The target is an FAD-dependent blue-light sensor from Paracoccus sulfuroxidans, or possibly one domain of it: MDDLYCLLYRSKCILPARSPEERAMLEVANSRNQIEAITGILHRESGAYFQWLEGPRASVEAVYASIQDDHRHTNVECLSIEPATHRRFADWTMAYSNFDDESLFDWAAEAGMSLLHPNPQEILAFLEHRARLLP

The starting design is an 81-residue helical minibinder: SKKAEEILEEIMKALEGMNPEEQIAFLKEQIDILVDELWELIQEVKKNGSVSEEEEELDRFLLELMKELRKQIKEVRKEAQ

Structure prediction before any mutation:
Amino acid sequence: MDDLYCLLYRSKCILPARSPEERAMLEVANSRNQIEAITGILHRESGAYFQWLEGPRASVEAVYASIQDDHRHTNVECLSIEPATHRRFADWTMAYSNFDDESLFDWAAEAGMSLLHPNPQEILAFLEHRARLLP
Amino acid sequence: SKKAEEILEEIMKALEGMNPEEQIAFLKEQIDILVDELWELIQEVKKNGSVSEEEEELDRFLLELMKELRKQIKEVRKEAQ
């Protein structure tokens, strides 16, 4: 119970947004996250993914390694990984957010955050904001 | 900025003759191009291990332009209802 971890990463996705191929990939990812006791949120901004994963340390590490090996992701970059005291997205195995609703890049511009050296806390704030608006 | 206004003006001219669905698709394609440019910039910064003032300015410029394009998408959707 005391090995809860969280990881934020970004990557470039080669699949077109809302394509059948993306949907199939996301269904597999959701099933994997459920098995691994992972909760979190995935935000897609054009071809960019930003994902917060939280769960047992071994699960977070295994899921992240799977993402790094997935040919449908490129430029996978861990932005933060650290122990956590509680889940922030406990109600969702993998919530989904798309920039058509709200843009992380607009959020970054308004916050004065560089995407060249992003502040993980600002990205998390955006993701939490998005989650509060989901049904 | 003056340069962002010039690029936006060119994009707005390109929208002429398109129906709303085509306009949204074109604007989204422009945003995709800008995001790819940002990814290239991110990779260059990682390769160099540092960020120049010019690179920080380009980051802000790309974000500003994307914001204007998203605003245009919202306007097109509002008019098309």

The site on the target combines strands bearing Arg10, Lys12 and Glu77, loops bearing Ser46 and Asn75, and a helix running through Phe105 into a loop around Leu115 and Leu116. The binder meets it with its second and third helices. Every structure and effect on binding here is computed, not measured. Each step makes one or more replacements in the parent, the best binder so far.

The first step changes Lys46 to Gln, at a position in the second helix that forms a salt bridge with the target's Glu77. For this variant, we'd expect weaker binding than the parent's. Gln still hydrogen-bonds to Glu77, but a neutral amide probably holds the carboxylate less firmly.

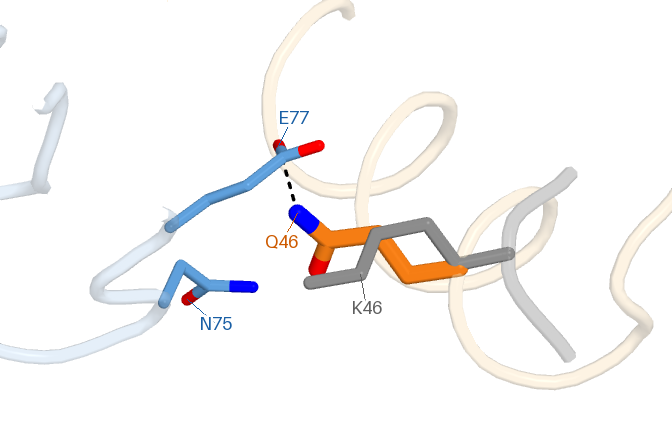
Lys46 to Gln beside the target's Asn75 and Glu77, with the old side chain gray, the new one orange and target residues blue. Each close-up shows one of several predicted models, with close polar atoms joined by dashes; only those that persist from model to model count as bonds in the text.

Next comes Ile42 to Lys, one turn back, where Ile rests against the target's Arg10. Here the replacement is predicted to lower binding sharply. Lys gains a salt bridge to the target's Glu77 but puts a positive charge beside Arg10, and contacts with the target's Ser46, Asn75 and Leu115 slip. Repulsion and lost hydrophobic packing likely outweigh the new bridge.

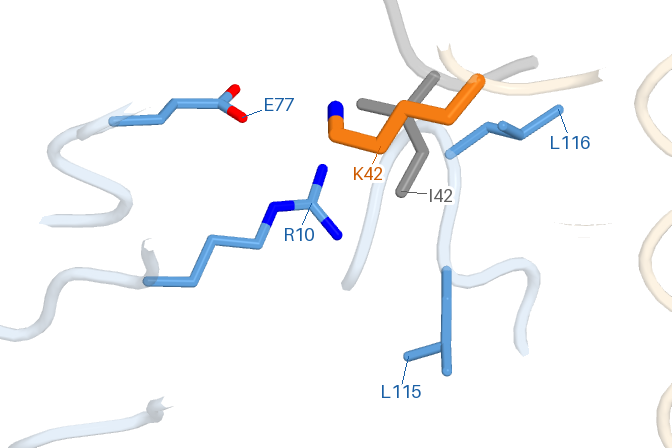
Ile42 to Lys among the target's Arg10, Glu77, Leu115 and Leu116.

Leu41 to Asn alters a neighbor that lies against the target's Leu116. The binder with Asn41 is a weaker predicted hit than the parent. The contact survives, but a polar amide is presumably a poorer partner for leucine.

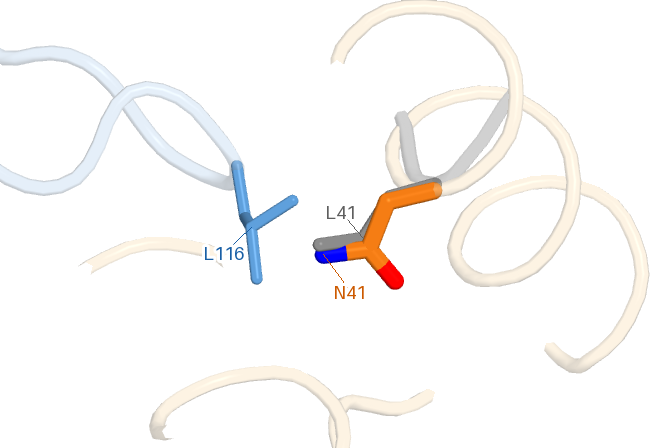
Leu41 to Asn with the target's Leu116.

Trp39 to Gly removes a ring that spreads over the target's Arg10, Ser11, Lys12, Ala48 and Asn75. For the Gly39 variant, we'd expect stronger binding, and it becomes the parent. Gly makes no lasting contact, and the binder's Leu38 leaves the target's Phe105, while its Glu56 settles against the target's His117. The binder may sit a little differently, but the contacts don't explain the gain.

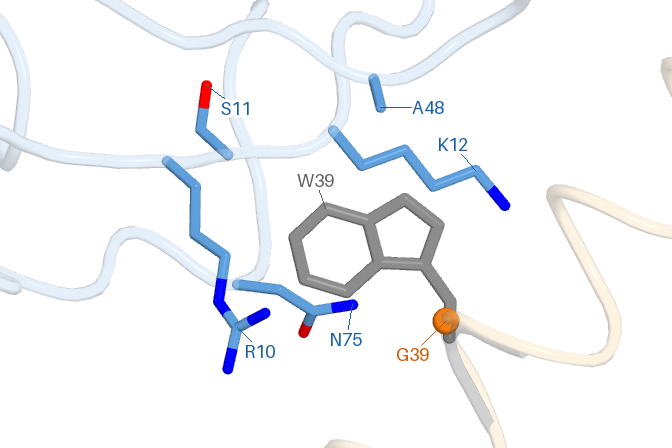
Trp39 to Gly with the target's Arg10, Ser11, Lys12, Ala48 and Asn75.

The following step combines Val35 to Glu, Gln43 to Met, Val51 to Leu and Glu55 to Asp. On the target, Val35 touches Ser46 and Phe105, Gln43 touches Asn75, Val51 meets Leu116 and Glu55 grazes it. Together these are predicted to lower binding sharply, and the model cannot place the binder reliably. A charge pressed against Phe105 is a plausible cause, though it isn't tested alone.

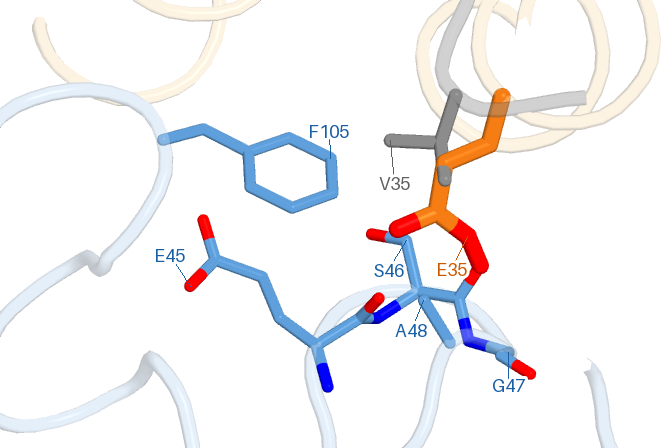
Val35 to Glu with the target's Glu45, Ser46, Gly47, Ala48 and Phe105.

Arg60 to Trp changes a third-helix residue with no regular partner on the target. This binder is a weaker predicted hit than the parent. The ring reaches the target's Ala109, Gly112, Met113 and Ser114, but the binder's Asp59 and Leu63 lose hold of the target's Leu115. In this setting, the new packing may come at its neighbors' expense.

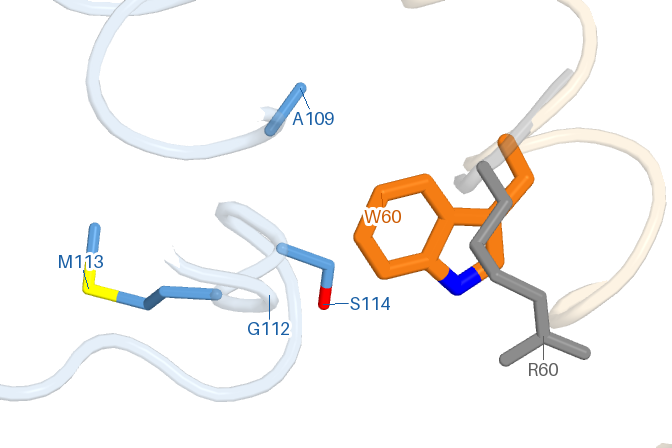
Arg60 to Trp with the target's Ala109, Gly112, Met113 and Ser114.

Now Arg60 to Trp is joined by Val35 to Phe, Gly39 to Trp and Asp59 to Asn. Arg60 and Gly39 have no steady partners, Val35 touches the target's Ser46 and Phe105, and Asp59 meets the target's Leu116 while hydrogen-bonding to Ser114 and the Leu115 backbone. For this variant, we'd expect stronger binding, and all four carry forward in the new parent.

Phe35 extends its reach to the target's Gly47 and Ala48, and Trp39 regains its patch, adding a hydrogen bond to Asn75. Asn59 keeps the backbone bond while Trp60 covers the target's Gly112 to Ser114. Broader coverage probably helps, but no one replacement can take credit. Both tryptophans looked unfavorable earlier, so their value seems to depend on their surroundings.

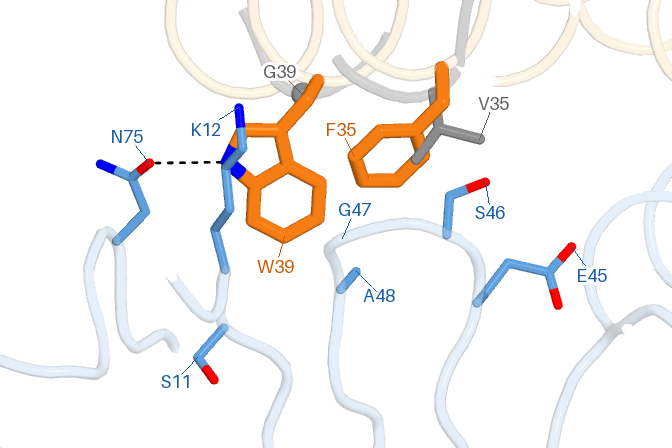
Val35 to Phe and Gly39 to Trp with the target's Ser11, Lys12, Glu45 to Ala48, and Asn75.

Asp36 to Glu lengthens a side chain that pairs with the target's Lys12. Here binding is predicted to hold steady, so the parent stays. The salt bridge persists, likely because flexible lysine can meet either acid.

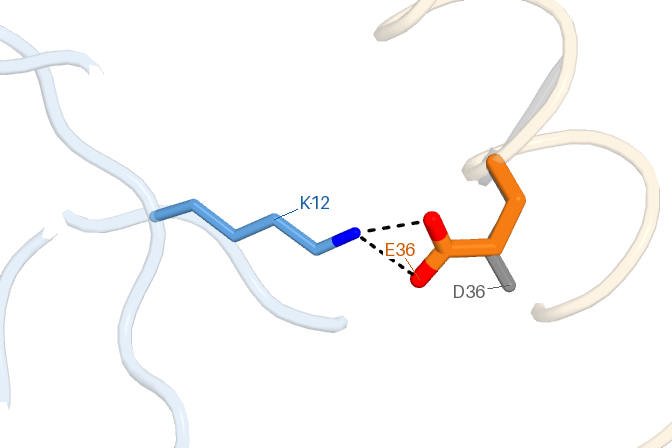
Asp36 to Glu with the target's Lys12.

Ser50 to Ile falls in the loop between the two binding helices, with no steady target contact. The binder with Ile50 is a comparable predicted hit and isn't kept. Ile finds no partner either, which probably explains the tie.

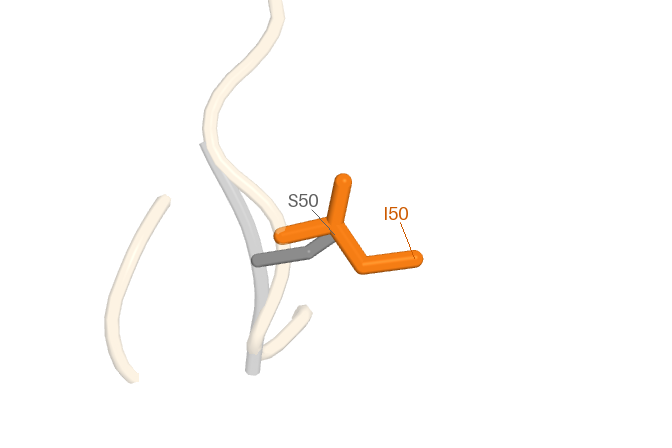
Ser50 to Ile, with no target residue near enough to draw.

The next step brings Phe35 to Trp, Leu38 to Ile, Ile42 to Glu and Arg70 to Glu. On the target, Phe35 covers Ser46 to Ala48 and Phe105, Leu38 touches Phe105 and Leu115, Ile42 touches Arg10 and Leu115, and Arg70 bonds to Ser103 and Asp106. We'd expect much weaker binding from this variant. Trp35 reaches the target's Phe50, and Ile38 leaves Phe105. Glu42 pairs with Arg10 but sits near the target's Glu77, while Glu70 trades its salt bridge for a place near the target's Glu45. These like-charge pairs may account for some of the loss.

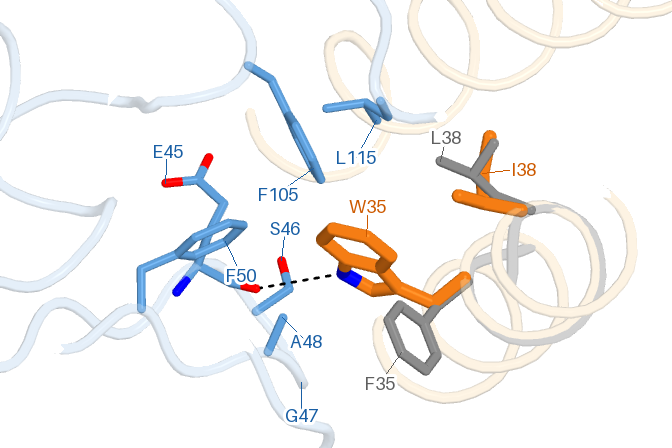
Phe35 to Trp and Leu38 to Ile, the old binder overlaid on the new pose, with the target's Glu45 to Ala48, Phe50, Phe105 and Leu115.

Another set is Leu41 to Phe, Glu56 to Gln, Asn59 to Val and Trp60 to Thr. All four face the target's loop, with Leu41 on Leu116, Glu56 bonded to Ser114 and His117, Asn59 bonded to the Leu115 backbone and Trp60 over Gly112 to Ser114. Here binding is predicted to fall steeply. Phe41 and Thr60 make no lasting contact, and Gln56 and Val59 lose the hydrogen bonds, so the grip on this loop appears largely undone.

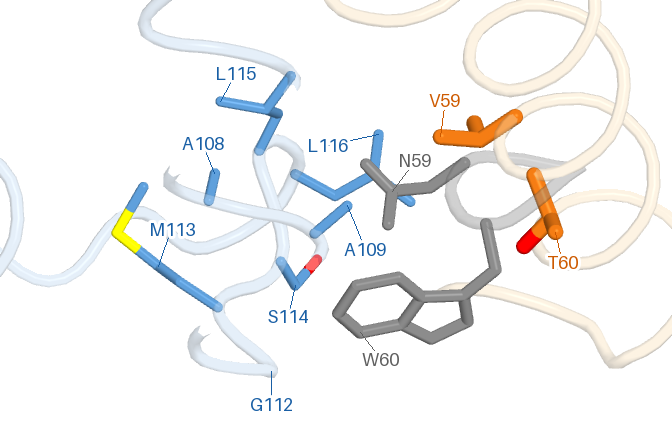
Asn59 to Val and Trp60 to Thr with the target's Ala108, Ala109 and Gly112 to Leu116.

Lys28 to Tyr changes a second-helix residue that only brushes the target's Asp100. This binder is predicted to be a comparable hit, leaving the parent in place. Tyr lies against the target's Phe99 and hydrogen-bonds to Asp100, but such contacts at the rim seem to add little.

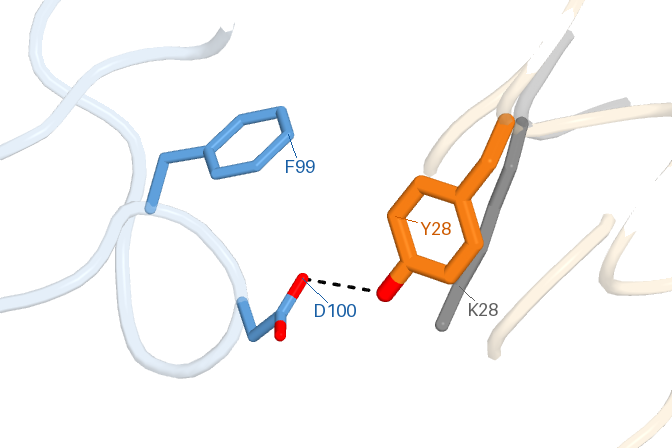
Lys28 to Tyr with the target's Phe99 and Asp100.

Then come Phe35 to Leu, Leu38 to Phe, Ile42 to Met and Glu56 to Gln. The first three span the target's Ser46 to Ala48, Phe105, Leu115 and Arg10, while Glu56 bonds to its Ser114 and His117. For this variant, we'd expect far weaker binding. Leu35 gives up Gly47 and Ala48, Phe38 and Met42 reach Leu116, and both Gln56 and the unchanged Asn59 lose their hydrogen bonds. Shape and polar anchoring likely matter here as well as hydrophobicity.

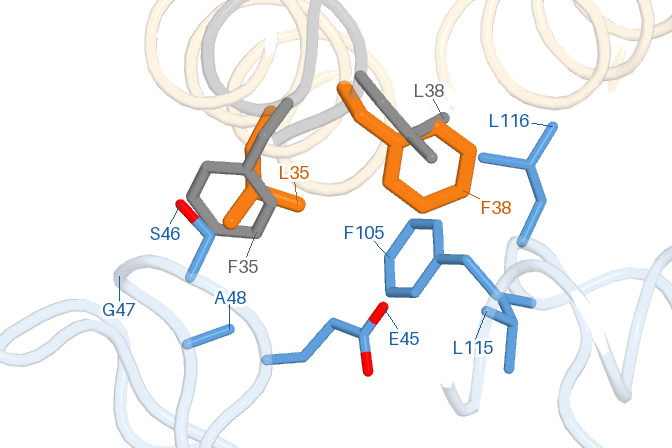
Phe35 to Leu and Leu38 to Phe with the target's Glu45 to Ala48, Phe105, Leu115 and Leu116.

Lys67 to Ala trims a third-helix residue that touches the target's Asp106 and forms a salt bridge with Glu110. Here predicted binding stays level, and the parent is retained. Ala merely grazes Asp106, suggesting that the bridge is worth little, as is common for charge pairs exposed to water.

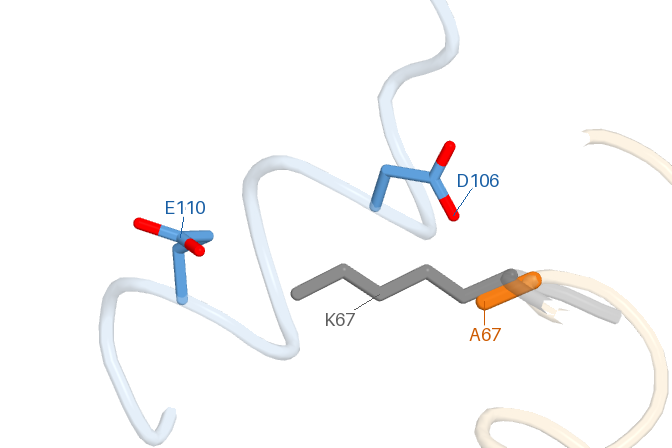
Lys67 to Ala with the target's Asp106 and Glu110.

The following step makes Leu38 to Tyr, Glu56 to Asp, Leu63 to Arg and Met66 to Phe. Leu38, Leu63 and Met66 surround the target's Phe105, both leucines also touch its Leu115, and Glu56 bonds to its Ser114 and His117. This binder is a weaker predicted hit. Tyr38 and Phe66 stay on Phe105, but Arg63 loses the target's Ala109 and Leu115, and the shorter Asp56 has no steady partner. Asn59 also loses its backbone bond, so a looser hold on the loop is again a likely factor.

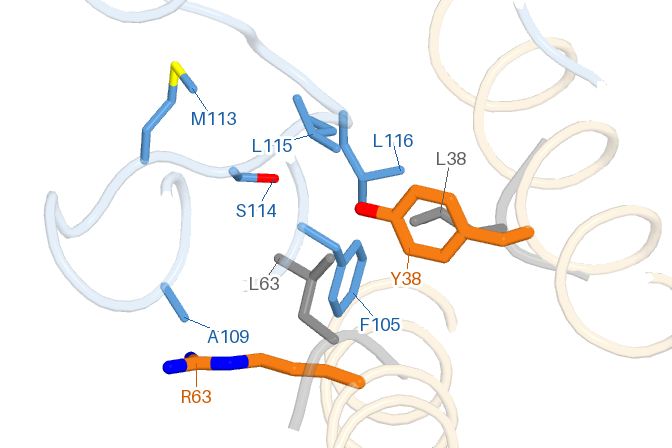
Leu63 to Arg and Leu38 to Tyr with the target's Phe105, Ala109 and Met113 to Leu116.

Next are Ala4 to Leu, Asp36 to Glu, Lys46 to Val and Trp60 to Met. Ala4 makes no contact from the first helix, Asp36 and Lys46 pair with the target's Lys12 and Glu77, and Trp60 covers its Gly112 to Ser114. We'd expect binding on par with the parent's, so none is kept. Glu36 holds its bridge and Leu4 finds no partner, while Val46 and Met60 only skim the target. Neither Lys46 nor Trp60 seems essential in this combination, despite the earlier cost of Gln46.

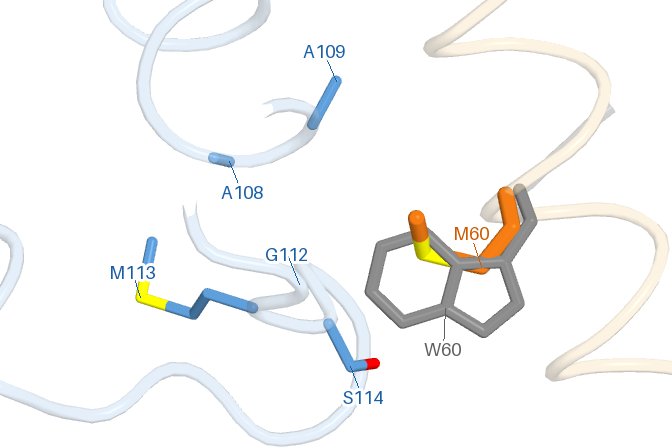
Trp60 to Met with the target's Ala108, Ala109, Gly112, Met113 and Ser114.

Another step combines Asp32 to Pro, Gln43 to Arg, Lys67 to Arg and Arg70 to Val. On the target, Asp32 hydrogen-bonds to Ser46, Gln43 touches Asn75, Lys67 pairs with Glu110, and Arg70 bonds to Ser103 and Asp106. Here the replacements are predicted to lower binding greatly. Arg43 stays on Asn75 and Arg67 adds a bridge to Asp106, but Pro32 loses its hydrogen bond and Val70 loses contact. Proline may also distort the second helix.

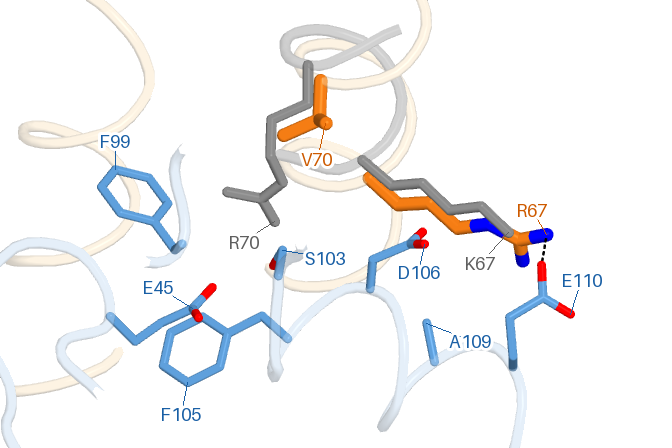
Lys67 to Arg and Arg70 to Val with the target's Glu45, Phe99, Ser103, Phe105, Asp106, Ala109 and Glu110.

Now come Lys28 to Phe, Phe35 to Leu, Ile42 to Arg and Asn59 to Asp. Lys28 brushes the target's Asp100, Phe35 covers its Ser46 to Ala48 and Phe105, Ile42 meets its Arg10 and Leu115, and Asn59 bonds to the Leu115 backbone. This binder is a far weaker predicted hit. Phe28 finds the target's Phe99, but Leu35 keeps only Phe105, Asp59 bonds to Ser114 instead, and Arg42 abandons its old partners for the target's Glu77, Leu116 and Pro118. As with Lys42, a new salt bridge apparently cannot repay lost packing.

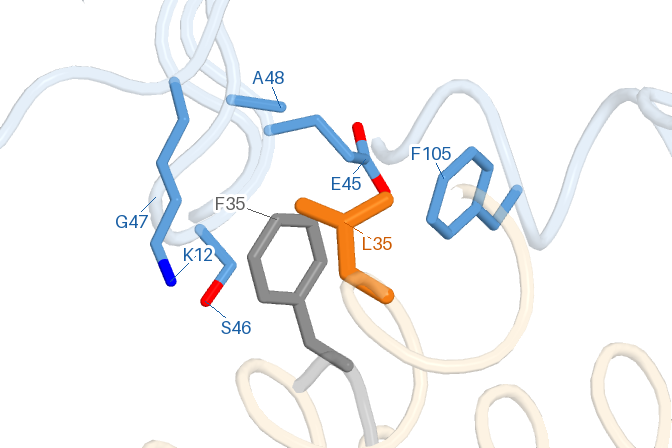
Phe35 to Leu with the target's Lys12, Glu45 to Ala48, and Phe105.

Val51 to Ala shortens a loop residue that rests on the target's Leu116. For this variant, we'd expect binding on par with the parent's, and the parent stays. Ala only grazes the target's Leu116 and His117, so this edge contact probably contributes little.

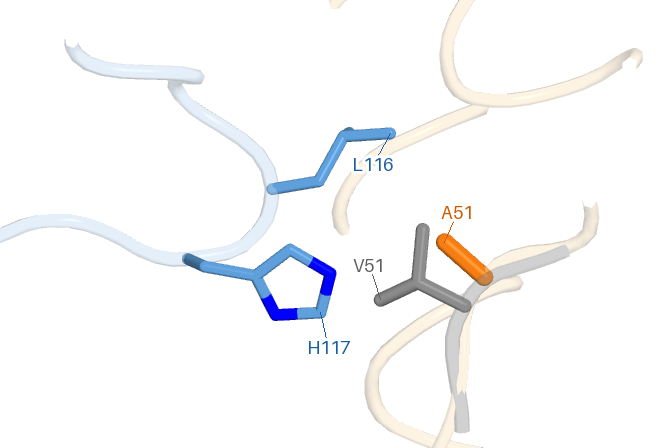
Val51 to Ala with the target's Leu116 and His117.

The best design overall comes from the seventh step. It differs from the start by Val35 to Phe, Asp59 to Asn and Arg60 to Trp, with Trp39 restored, and has a confidently modelled interface and stronger predicted binding: SKKAEEILEEIMKALEGMNPEEQIAFLKEQIDILFDELWELIQEVKKNGSVSEEEEELNWFLLELMKELRKQIKEVRKEAQ

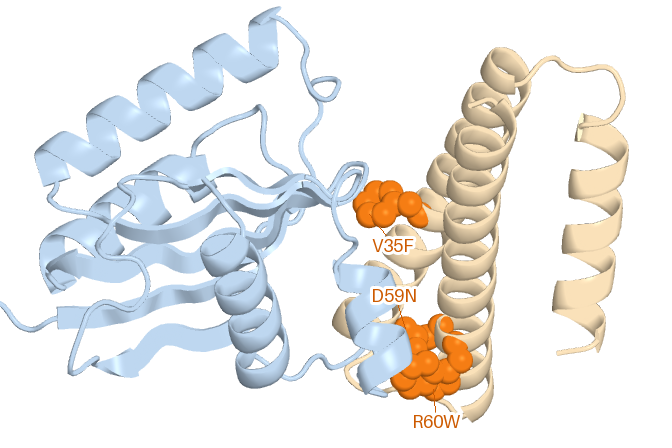
The whole final complex, with the target pale blue, the binder pale orange and side chains that differ from the start as orange spheres.

For this target, the predictions favor a hydrophobic center, with the binder's Phe35, Leu38, Leu63 and Met66 around the target's Phe105, Leu41 on its Leu116, and Ile42 between its Arg10 and Leu115. Single replacements support Leu41 and Ile42 most directly. Around that center, the best design uses Glu56 and Asn59 to hydrogen-bond to the target's loop, Arg70 and Lys46 to meet its Asp106 and Glu77, and either acid at 36 to meet its Lys12. Tryptophans at 39 and 60 are favored only in combination with Phe35 and Asn59, while positions 28, 50, 51 and 67 tolerate the changes tried.

The predictions argue against a polar side chain at 41 and a charge at 42, where the target's Arg10 and Glu77 offer a like charge to either sign. More tentatively, since these changes came in groups, they also disfavor charges at 35 or 63, proline at 32, and giving up the bonds made by Glu56 and Arg70.